# Reading a minibinder interface, replacement by replacement

The target is a ubiquitin-like protease family profile domain-containing protein from Setaria, possibly just one domain of it.

Target sequence: MGTGSCSTSTSTGEKKGEEWVLSHGDVVLIRSDLAILRGPRFINDRLIAFYFAHLSADLGDDLLLLPPSIPYLLYNLPDPASIAEPLRLASRRLVLLPVNDNPDASVPEGGSHWTLLVIDNTTSPSGPRFVHHDSIRGAPNLPVASHLADALRPLLQSDSRSRATVPVVEGPTPMQPNGYDCGVYVMAIARAICGWWKSGHGGHRGGDWFEAVGREVNADSVKAMRGELLQLINTLIQDKAKASSTSEGNKTSNTD

Starting 64-residue minibinder: MTEEEYFDFFETMLKRYGFDPKNLSPMVQVQLLGGLIDLSPDISEEEKKEYKKAAKKYLRKKAQ

Structure prediction before any mutation:
């Protein structure tokens, strides 16, 4: 004879995890997103989108960082070259595309591995290239990245160069020592590329970001980056709270 | 456009590209909408800001 009239309250914990903690640009972060940063947990697409938006704030038009939703759409929708025309990929110097191994279009957050594909238009006169960065040995996302590159290649080829191909190059990439930090490696590599660009290398031919990535991205800096992102998010939350409070009460002029 | 007109447009856009809003969390819907807005040839760069602002309101409405 059972007394099985017990109701569970697990749904209450899930509602707390859905609480909005920050609206930043086009991205909304929720409480469970912050929990991901605290643990040894797989980074989701919202955190990558947030950080790419943050990096983009100090960049001009020459460097385009795409949120994960756009490479996802370009991979899964028909005629991606036509759809991607508004991005003006050929007129950018660099384009950063987060790549996910998600095989199922009906489950947009179903992937298990993040990597970074870079469109490099800085290699004139050699012509453009795709550079893929995969922090797992053997570059397991190279086939997914190559499929996306094949779809976008027509946008990068000049009309008179029908024989030239835009190659896919596997770039030197620091290796992750665990199964859950690939998204942090993507964000750390993107940060290194942006730093390289801002230091003035964006106008020079013949250089790239490979040495900067190798110098700046390692297991220690990636481990520290989770805390750095939490600090950034908390600072942004406090700044918005202060701006709200200040704007309500701070309209009196104190001129002598 | 009115808020209701934006919301109807968003549901139409998702369905047009084969995404059923009933099978997607509000967060996923808005991430897809952000990408679809960015990729739309019919939305000017100035209008994209207004569409994305409306998409945040859509998220808040759907999350209730």
């Amino acid at each position: 004879m059972g007394t099985g009239s017990c109701s569970t309250s697990t749904s209450t914990g899930e509602k707390k995890g859905e609480e909005w903690v920050l609206s930043h640009g086009d991205v909304v972060l929720i409480r469970s997103d912050l929990a991901i940063l605290r643990g040894p947990r797989f980074i989701n697409d919202r955190l990558i989108a947030f950080y790419f938006a943050h990096l983009s704030a100090d960049l001009g038009d020459d460097l385009l960082l795409l949120p994960p939703s756009i490479p996802y759409l370009l991979y899964n929708l028909p005629d991606p070259a036509s759809i991607a025309e508004p991005l003006r990929l050929a007129s950018r110097r660099l384009v950063l595309l987060p790549v996910n191994d998600n095989p199922d279009a009906s489950v947009p957050e179903g992937g298990s591995h993040w990597t970074l594909l870079v469109i490099d238009n800085t290699t004139s006169p050699s012509g453009p290239r795709f550079v893929h960065h995969d922090s797992i040995r053997g570059a397991p996302n190279l086939p997914v990245a190559s499929h996306l590159a094949d779809a976008l290649r027509p946008l990068l080829q000049s009309d008179s160069r029908s024989r030239a191909t835009v190659p896919v190059v596997e770039g030197p990439t620091p290796m992750q020592p665990n199964g859950y930090d690939c998204g942090v490696y993507v964000m750390a590599i993107a940060r290194a590329i942006c730093g390289w660009w801002k230091s003035g290398h964006g106008g020079h031919r013949g250089g790239d970001w490979f040495e900067a990535v190798g110098r700046e991205v390692n297991a220690d800096s990636v481990k520290a980056m989770r805390g750095e992102l939490l600090q950034l998010i908390n600072t942004l939350i406090q700044d918005k709270a202060k701006a709200s409070s200040t704007s309500e009460g701070n309209k009196t002029s104190n001129t002598d | 456009m009115t808020e209701e007109e934006y919301f109807d447009f968003f549901e139409t856009m998702l369905k047009r590209y084969g995404f059923d809003p009933k099978n997607l969390s509000p967060m996923v819907q808005v991430q897809l909408l952000g990408g679809l807005i960015d990729l739309s040839p019919d939305i000017s760069e100035e209008e994209k800001k207004e569409y994305k602002k409306a998409a945040k309101k859509y998220l808040r409405k759907k999350a209730q």

The target site includes a loop-and-strand stretch carrying W20, S23, D26 and V28, the charged helical pair D45 and R46, a hydrophobic patch around Y72, L73, L77, I83 and L87, and a loop bearing P108. Binder helix 3 faces the first stretch, helix 2 spans most of the rest, and helix 1 reaches target L77.

All structures and binding effects here are computed predictions, not experimental findings. Each round is compared with the parent, the best design so far. Residues belong to the binder unless marked as the target's.

## Round 1: V28M+S40F

V28 in helix 2 rests against target P108 and E109, while loop residue S40 grazes target P86. What does V28M+S40F do to affinity?

Prediction: It lowers it sharply, and the parent stays. The variant cannot be placed reliably on the target. Added bulk may be responsible, but this round cannot separate the two replacements.

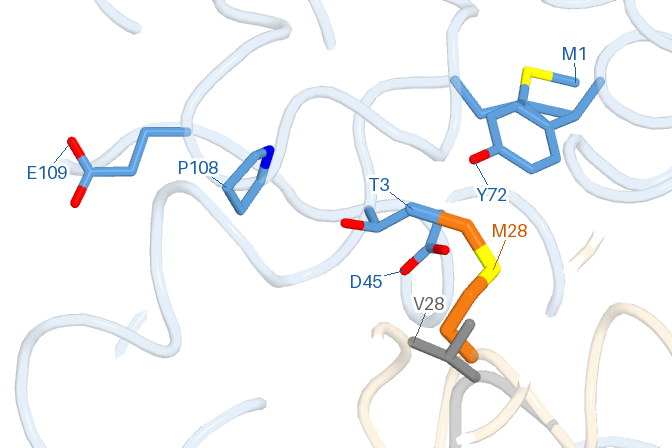
V28M with target residues including D45, Y72, P108 and E109, showing the old side chain in gray, the new one in orange and the target's residues in blue. Here and below, any dashes link polar atoms that lie close in one sampled model; the discussion ignores those that don't recur across predictions.

## Round 2: A63Q

A63 in helix 3 has no lasting contact with the target. Would skipping A63Q mean missing a better binder?

Prediction: Yes, modelled binding improves, and A63Q enters the parent. Q63 hydrogen-bonds to target W20, and M27 gains contact with target I30. Glutamine probably helps by supplying the reach and polar group that alanine lacks.

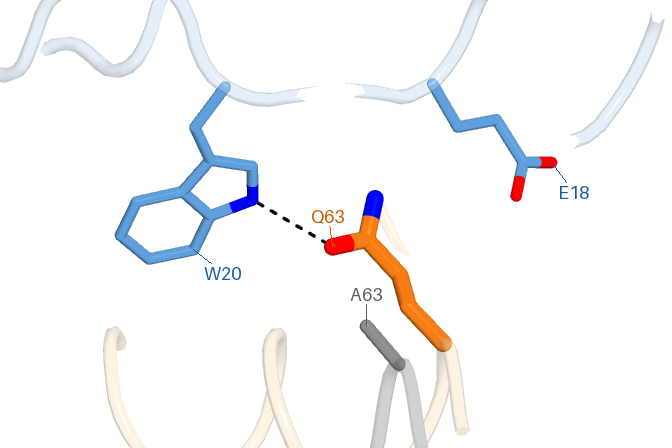
A63Q with target E18 and W20.

## Round 3: Q31D+R60K

Q31 in helix 2 lies against target R46, hydrogen-bonds to it, and bonds through its backbone to target S69. R60 in helix 3 leans on target W20. Is Q31D+R60K likely to harm binding?

Prediction: No, it is likely neutral, and the parent is retained. D31 forms a salt bridge with target R46 and keeps the backbone bond, while K60 still meets target W20. The replacements could each be harmless or could offset one another.

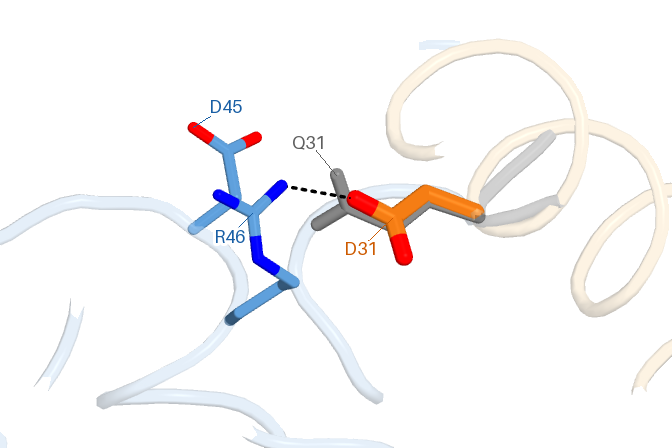
Q31D with target D45 and R46.

## Round 4: R60D

R60 lies against target W20. Does the short, acidic replacement R60D help or harm binding?

Prediction: It harms it greatly and is set aside. No dependable bound arrangement emerges. Aspartate probably cannot cover the tryptophan ring, and it lacks the positive charge that suits an aromatic face.

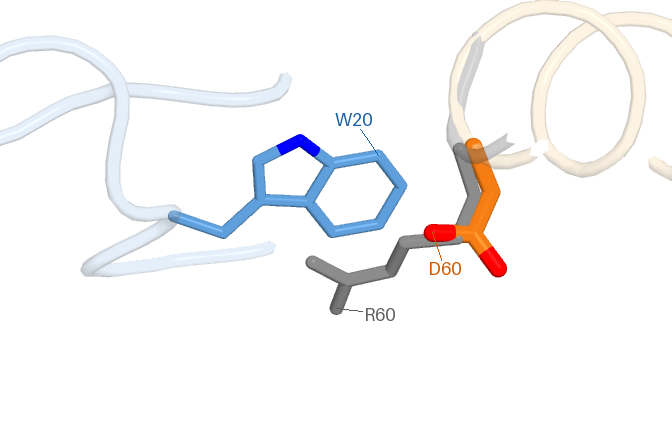
R60D with target W20.

## Round 5: R60K

R60K alone keeps a positive charge at the position touching target W20. Would this variant lose grip on the target?

Prediction: Yes, its expected grip loosens, so arginine stays. K60 still touches target W20, but arginine's flat guanidinium group may fit the ring better. This suggests that Q31D makes up for a loss in round 3.

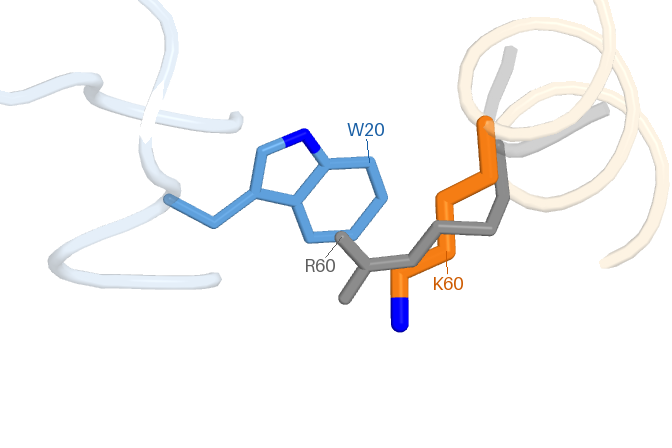
R60K with target W20.

## Round 6: L59Q

In the parent, L59 in helix 3 nestles against target W20 and V28. What does L59Q do to affinity?

Prediction: It leaves it about unchanged, and the parent stays. Q59 has no steady target contact, and the binder sits differently. The contacts do not explain the tie, and the altered placement makes leucine's contribution hard to judge.

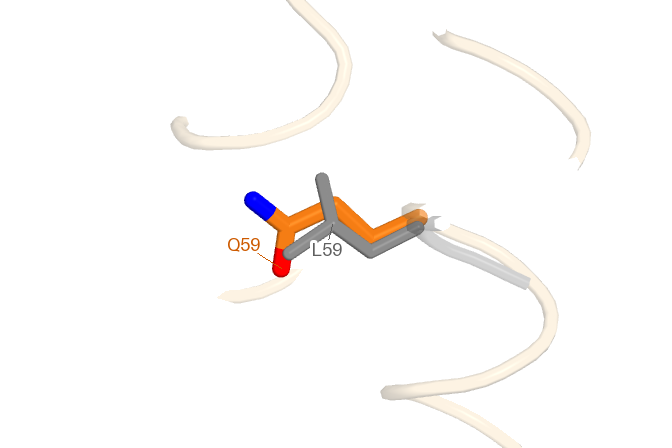
L59Q, with the old binder laid onto the new pose and no target residue near enough to draw.

## Round 7: K52H

K52 in helix 3 lies against target D26 and forms a salt bridge with it. Would dropping K52H mean missing a better binder?

Prediction: No, computed binding declines steeply, so lysine stays. The variant has no convincing placement. Histidine is shorter and mostly uncharged at neutral pH, so it probably cannot sustain the salt bridge.

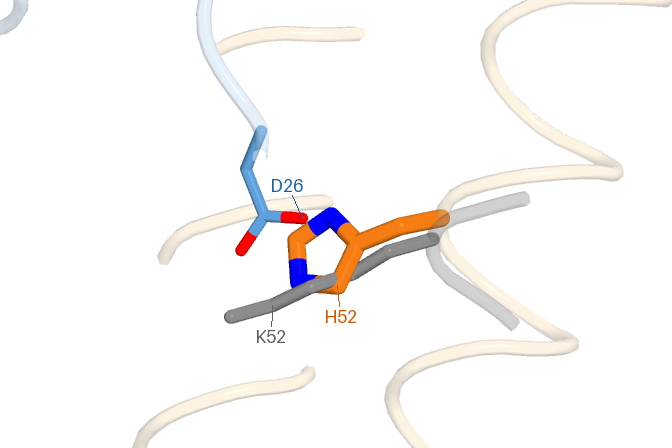
K52H with target D26.

## Round 8: Y17N

Y17 in helix 1 touches target L77. Is Y17N likely to harm binding?

Prediction: No, it is likely beneficial, and Y17N joins A63Q in the parent. N17 still touches target L77, so the contacts alone do not explain the gain. A smaller side chain may fit here more comfortably than an aromatic ring.

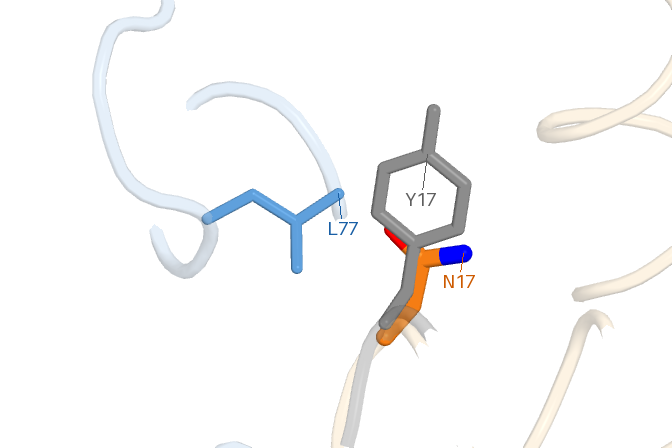
Y17N with target L77.

## Round 9: Q31H

Q31 hydrogen-bonds to target R46, rests against it, and makes a backbone bond to target S69. Does Q31H help or harm binding?

Prediction: It harms it, and glutamine stays. H31 touches and hydrogen-bonds to target D45 and S69 but gives up target R46. Both glutamine and aspartate engage that arginine, which may matter more than the new bonds.

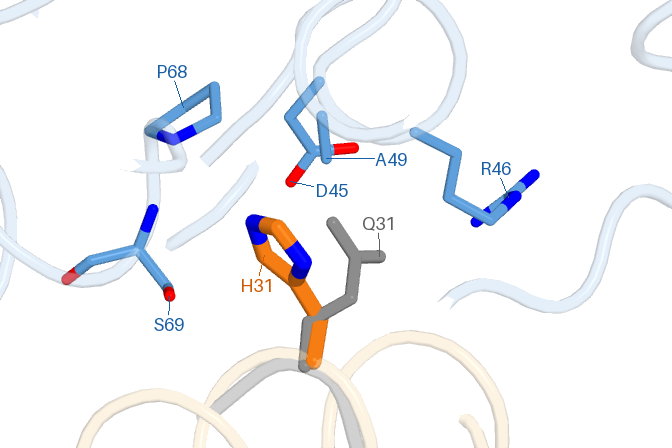
Q31H with target residues including D45, R46 and S69.

## Round 10: N17F

N17 sits against target L77. Would the N17F variant lose grip?

Prediction: Yes, its modelled grip loosens greatly, and asparagine stays. F17 touches the same leucine. With both phenylalanine and tyrosine trailing asparagine, ring bulk is a likelier problem than tyrosine's hydroxyl group.

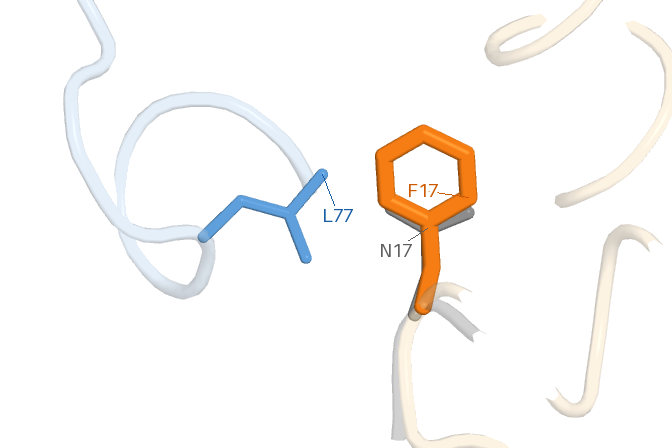
N17F with target L77.

## Round 11: V28F+L39E

In helix 2, V28 meets target P108 and E109, and L39 sits among target L73, I83 and L87. What does V28F+L39E do to affinity?

Prediction: It lowers it drastically, and neither replacement is kept. No reliable complex emerges. Burying a charged glutamate among hydrophobic side chains is a plausible cause, although the large phenylalanine could also contribute.

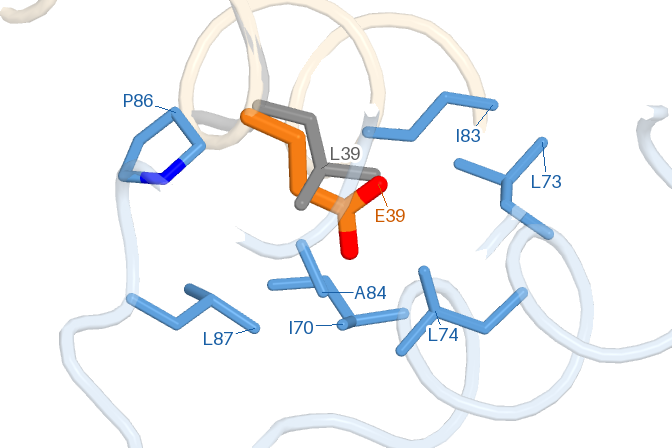
L39E, with the variant laid onto the earlier design's pose, among target residues including I70, L73, I83 and L87.

## Round 12: L59W

L59 contacts target W20 and V28. Would leaving out L59W mean missing a better binder?

Prediction: No, expected binding falls a long way, so leucine stays. W59 keeps both partners and adds target I30, while Q31 gains a hydrogen bond to target D45 and L39 reaches target I70. These extra contacts do not explain the loss, though the large ring may strain the fit.

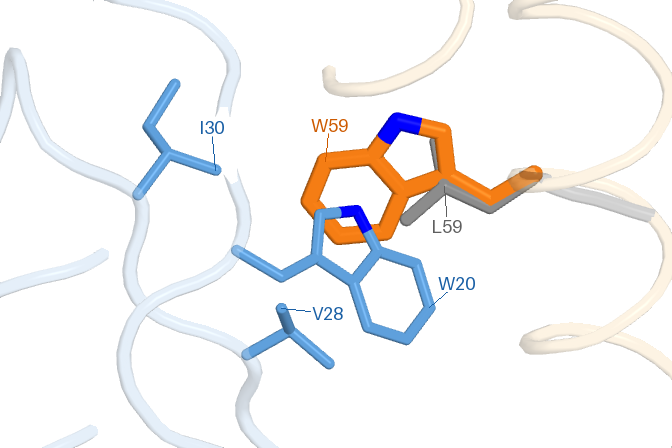
L59W with target W20, V28 and I30.

## Round 13: L24S

L24, in the loop before helix 2, rests on target P108. Is L24S likely to harm binding?

Prediction: Yes, it is likely very harmful, and the parent stays. The binder shifts, leaving S24 just brushing target A105. Binder V28 trades target E109 for target A105, and L39 picks up target I70. Leucine's bulk may help position the loop and the following helix.

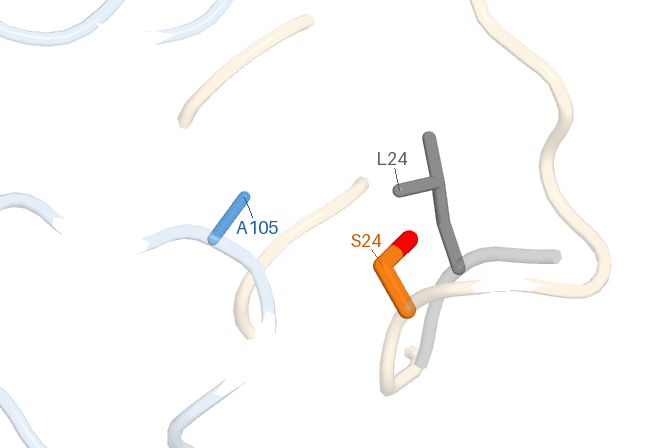
L24S with target A105, the old binder laid onto the new pose.

## Round 14: V28M

Binder V28 still touches target P108 and E109. Does V28M alone help or harm binding?

Prediction: Neither, really, and valine is retained. M28 only skims target D45 and P108, while Q31 gains a hydrogen bond to target D45. This tolerance points to S40F, or the combination, as the trouble in round 1, although the parent has since changed.

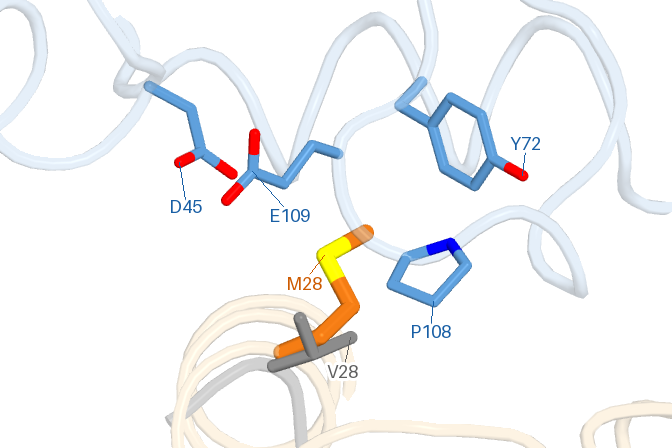
V28M with target D45, Y72, P108 and E109.

## Round 15: V30Y+G34I

Neither V30 nor G34, both in helix 2, touches the target consistently. Would the V30Y+G34I variant lose grip?

Prediction: No, its computed grip tightens, and both replacements enter the parent. Y30 hydrogen-bonds to the backbone of target D26 and lies against target D26 and V28. I34 also meets target D26.

Elsewhere, M27 gains contact with target V28, and Q31 bonds to target D45 while losing its backbone bond to target S69. D38 comes near target D26, a potentially repulsive pairing. Fuller packing and a helix steadied by losing glycine could explain the gain, but neither replacement can be credited alone.

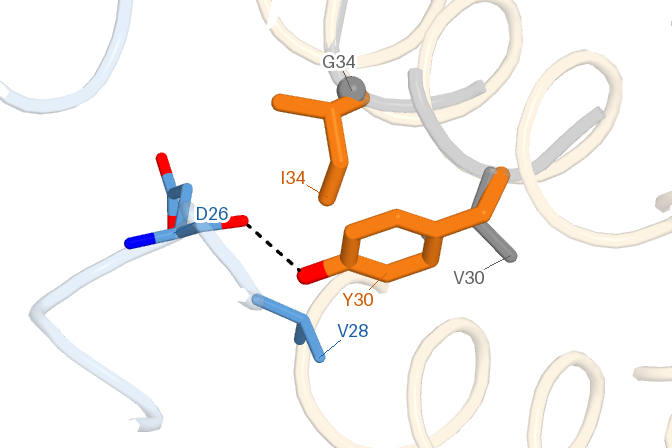
V30Y+G34I with target D26 and V28.

## Round 16: V28K+Q29L

In helix 2, V28 now touches only target P108, and Q29 has no regular target partner. What does V28K+Q29L do to affinity?

Prediction: It leaves it roughly unchanged, and the parent stays. K28 reaches target Y72, L29 makes no steady contact, and Q31 loses its hold on target R46. The gained and lost contacts may balance.

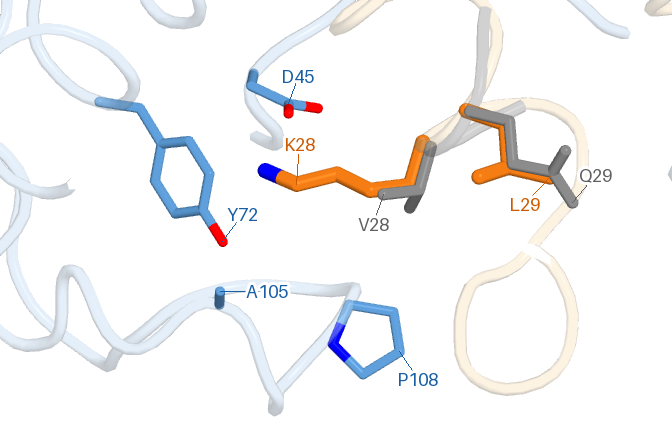
V28K+Q29L with target D45, Y72, A105 and P108.

## Round 17: N17I

N17 remains against target L77. Would passing over N17I mean missing a better binder?

Prediction: No, modelled binding is about the same, so asparagine stays. I17 keeps the contact, while F19 loses touch with target L73 and L77. Since polar asparagine and nonpolar isoleucine fare alike, avoiding a large ring seems to matter more than polarity.

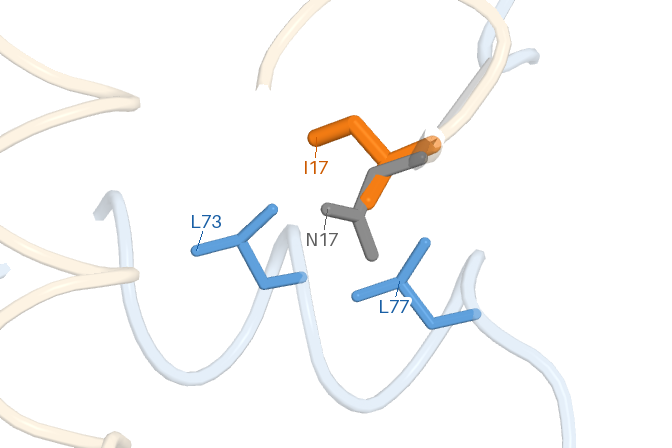
N17I with target L73 and L77.

## Round 18: L24A+Q63R

In this parent, loop residue L24 has no persistent target contact, and Q63 in helix 3 hydrogen-bonds to target W20. Is L24A+Q63R likely to harm binding?

Prediction: Yes, it is likely harmful, and neither replacement is kept. A24 also lacks a steady contact. R63 lies against target W20 but hydrogen-bonds to the backbone of target E18 instead. The lost bond to tryptophan, a less well supported loop, or both could be responsible.

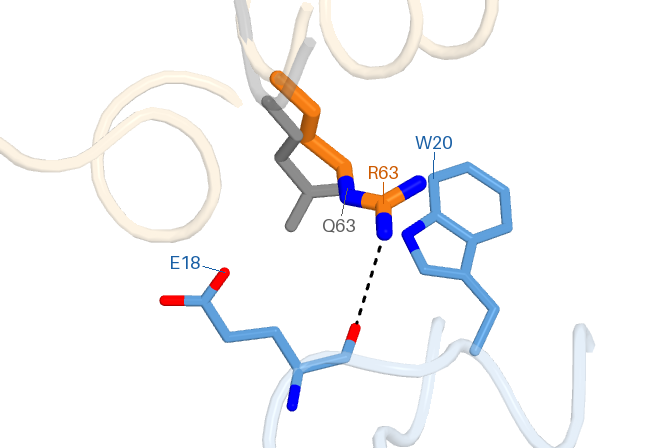
Q63R with target E18 and W20.

## What this target wants from a binder

The best design overall is the round 15 variant, which carries Y17N+V30Y+G34I+A63Q. It is predicted to bind far better than the start, and its interface is modelled with confidence.

Final sequence: MTEEEYFDFFETMLKRNGFDPKNLSPMVQYQLLIGLIDLSPDISEEEKKEYKKAAKKYLRKKQQ

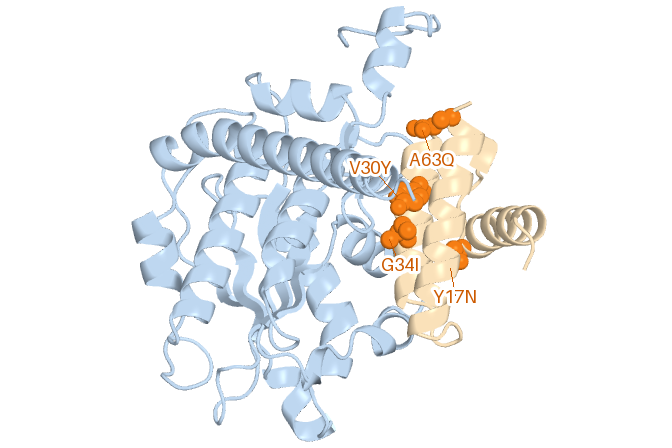
The whole final complex, with the target pale blue, the binder pale orange and the side chains that differ from the start as orange spheres.

Around target W20, the predictions favor arginine at binder position 60 and a hydrogen-bonding glutamine at 63. Leucine fits at 59, where glutamine ties in a different placement. Around target D26, they favor a salt-bridging lysine at 52 and the Y30 and I34 pair, tested only together. Position 31 appears to suit a polar side chain able to engage target R46.

The target's hydrophobic patch is covered by binder F19, L32, L36 and L39, while K56 bonds to target S23 and the backbone of target G25. None of these is tested alone. The predictions favor a modest, nonaromatic side chain at 17 and keeping leucine at 24, while position 28 tolerates some variation.

The predictions argue against aromatic rings at 17, serine at 24, histidine at 31 or 52, tryptophan at 59, and aspartate or, less severely, lysine at 60. Glutamate at 39 and phenylalanine at 28 or 40 are also suspect, though only on the evidence of paired replacements.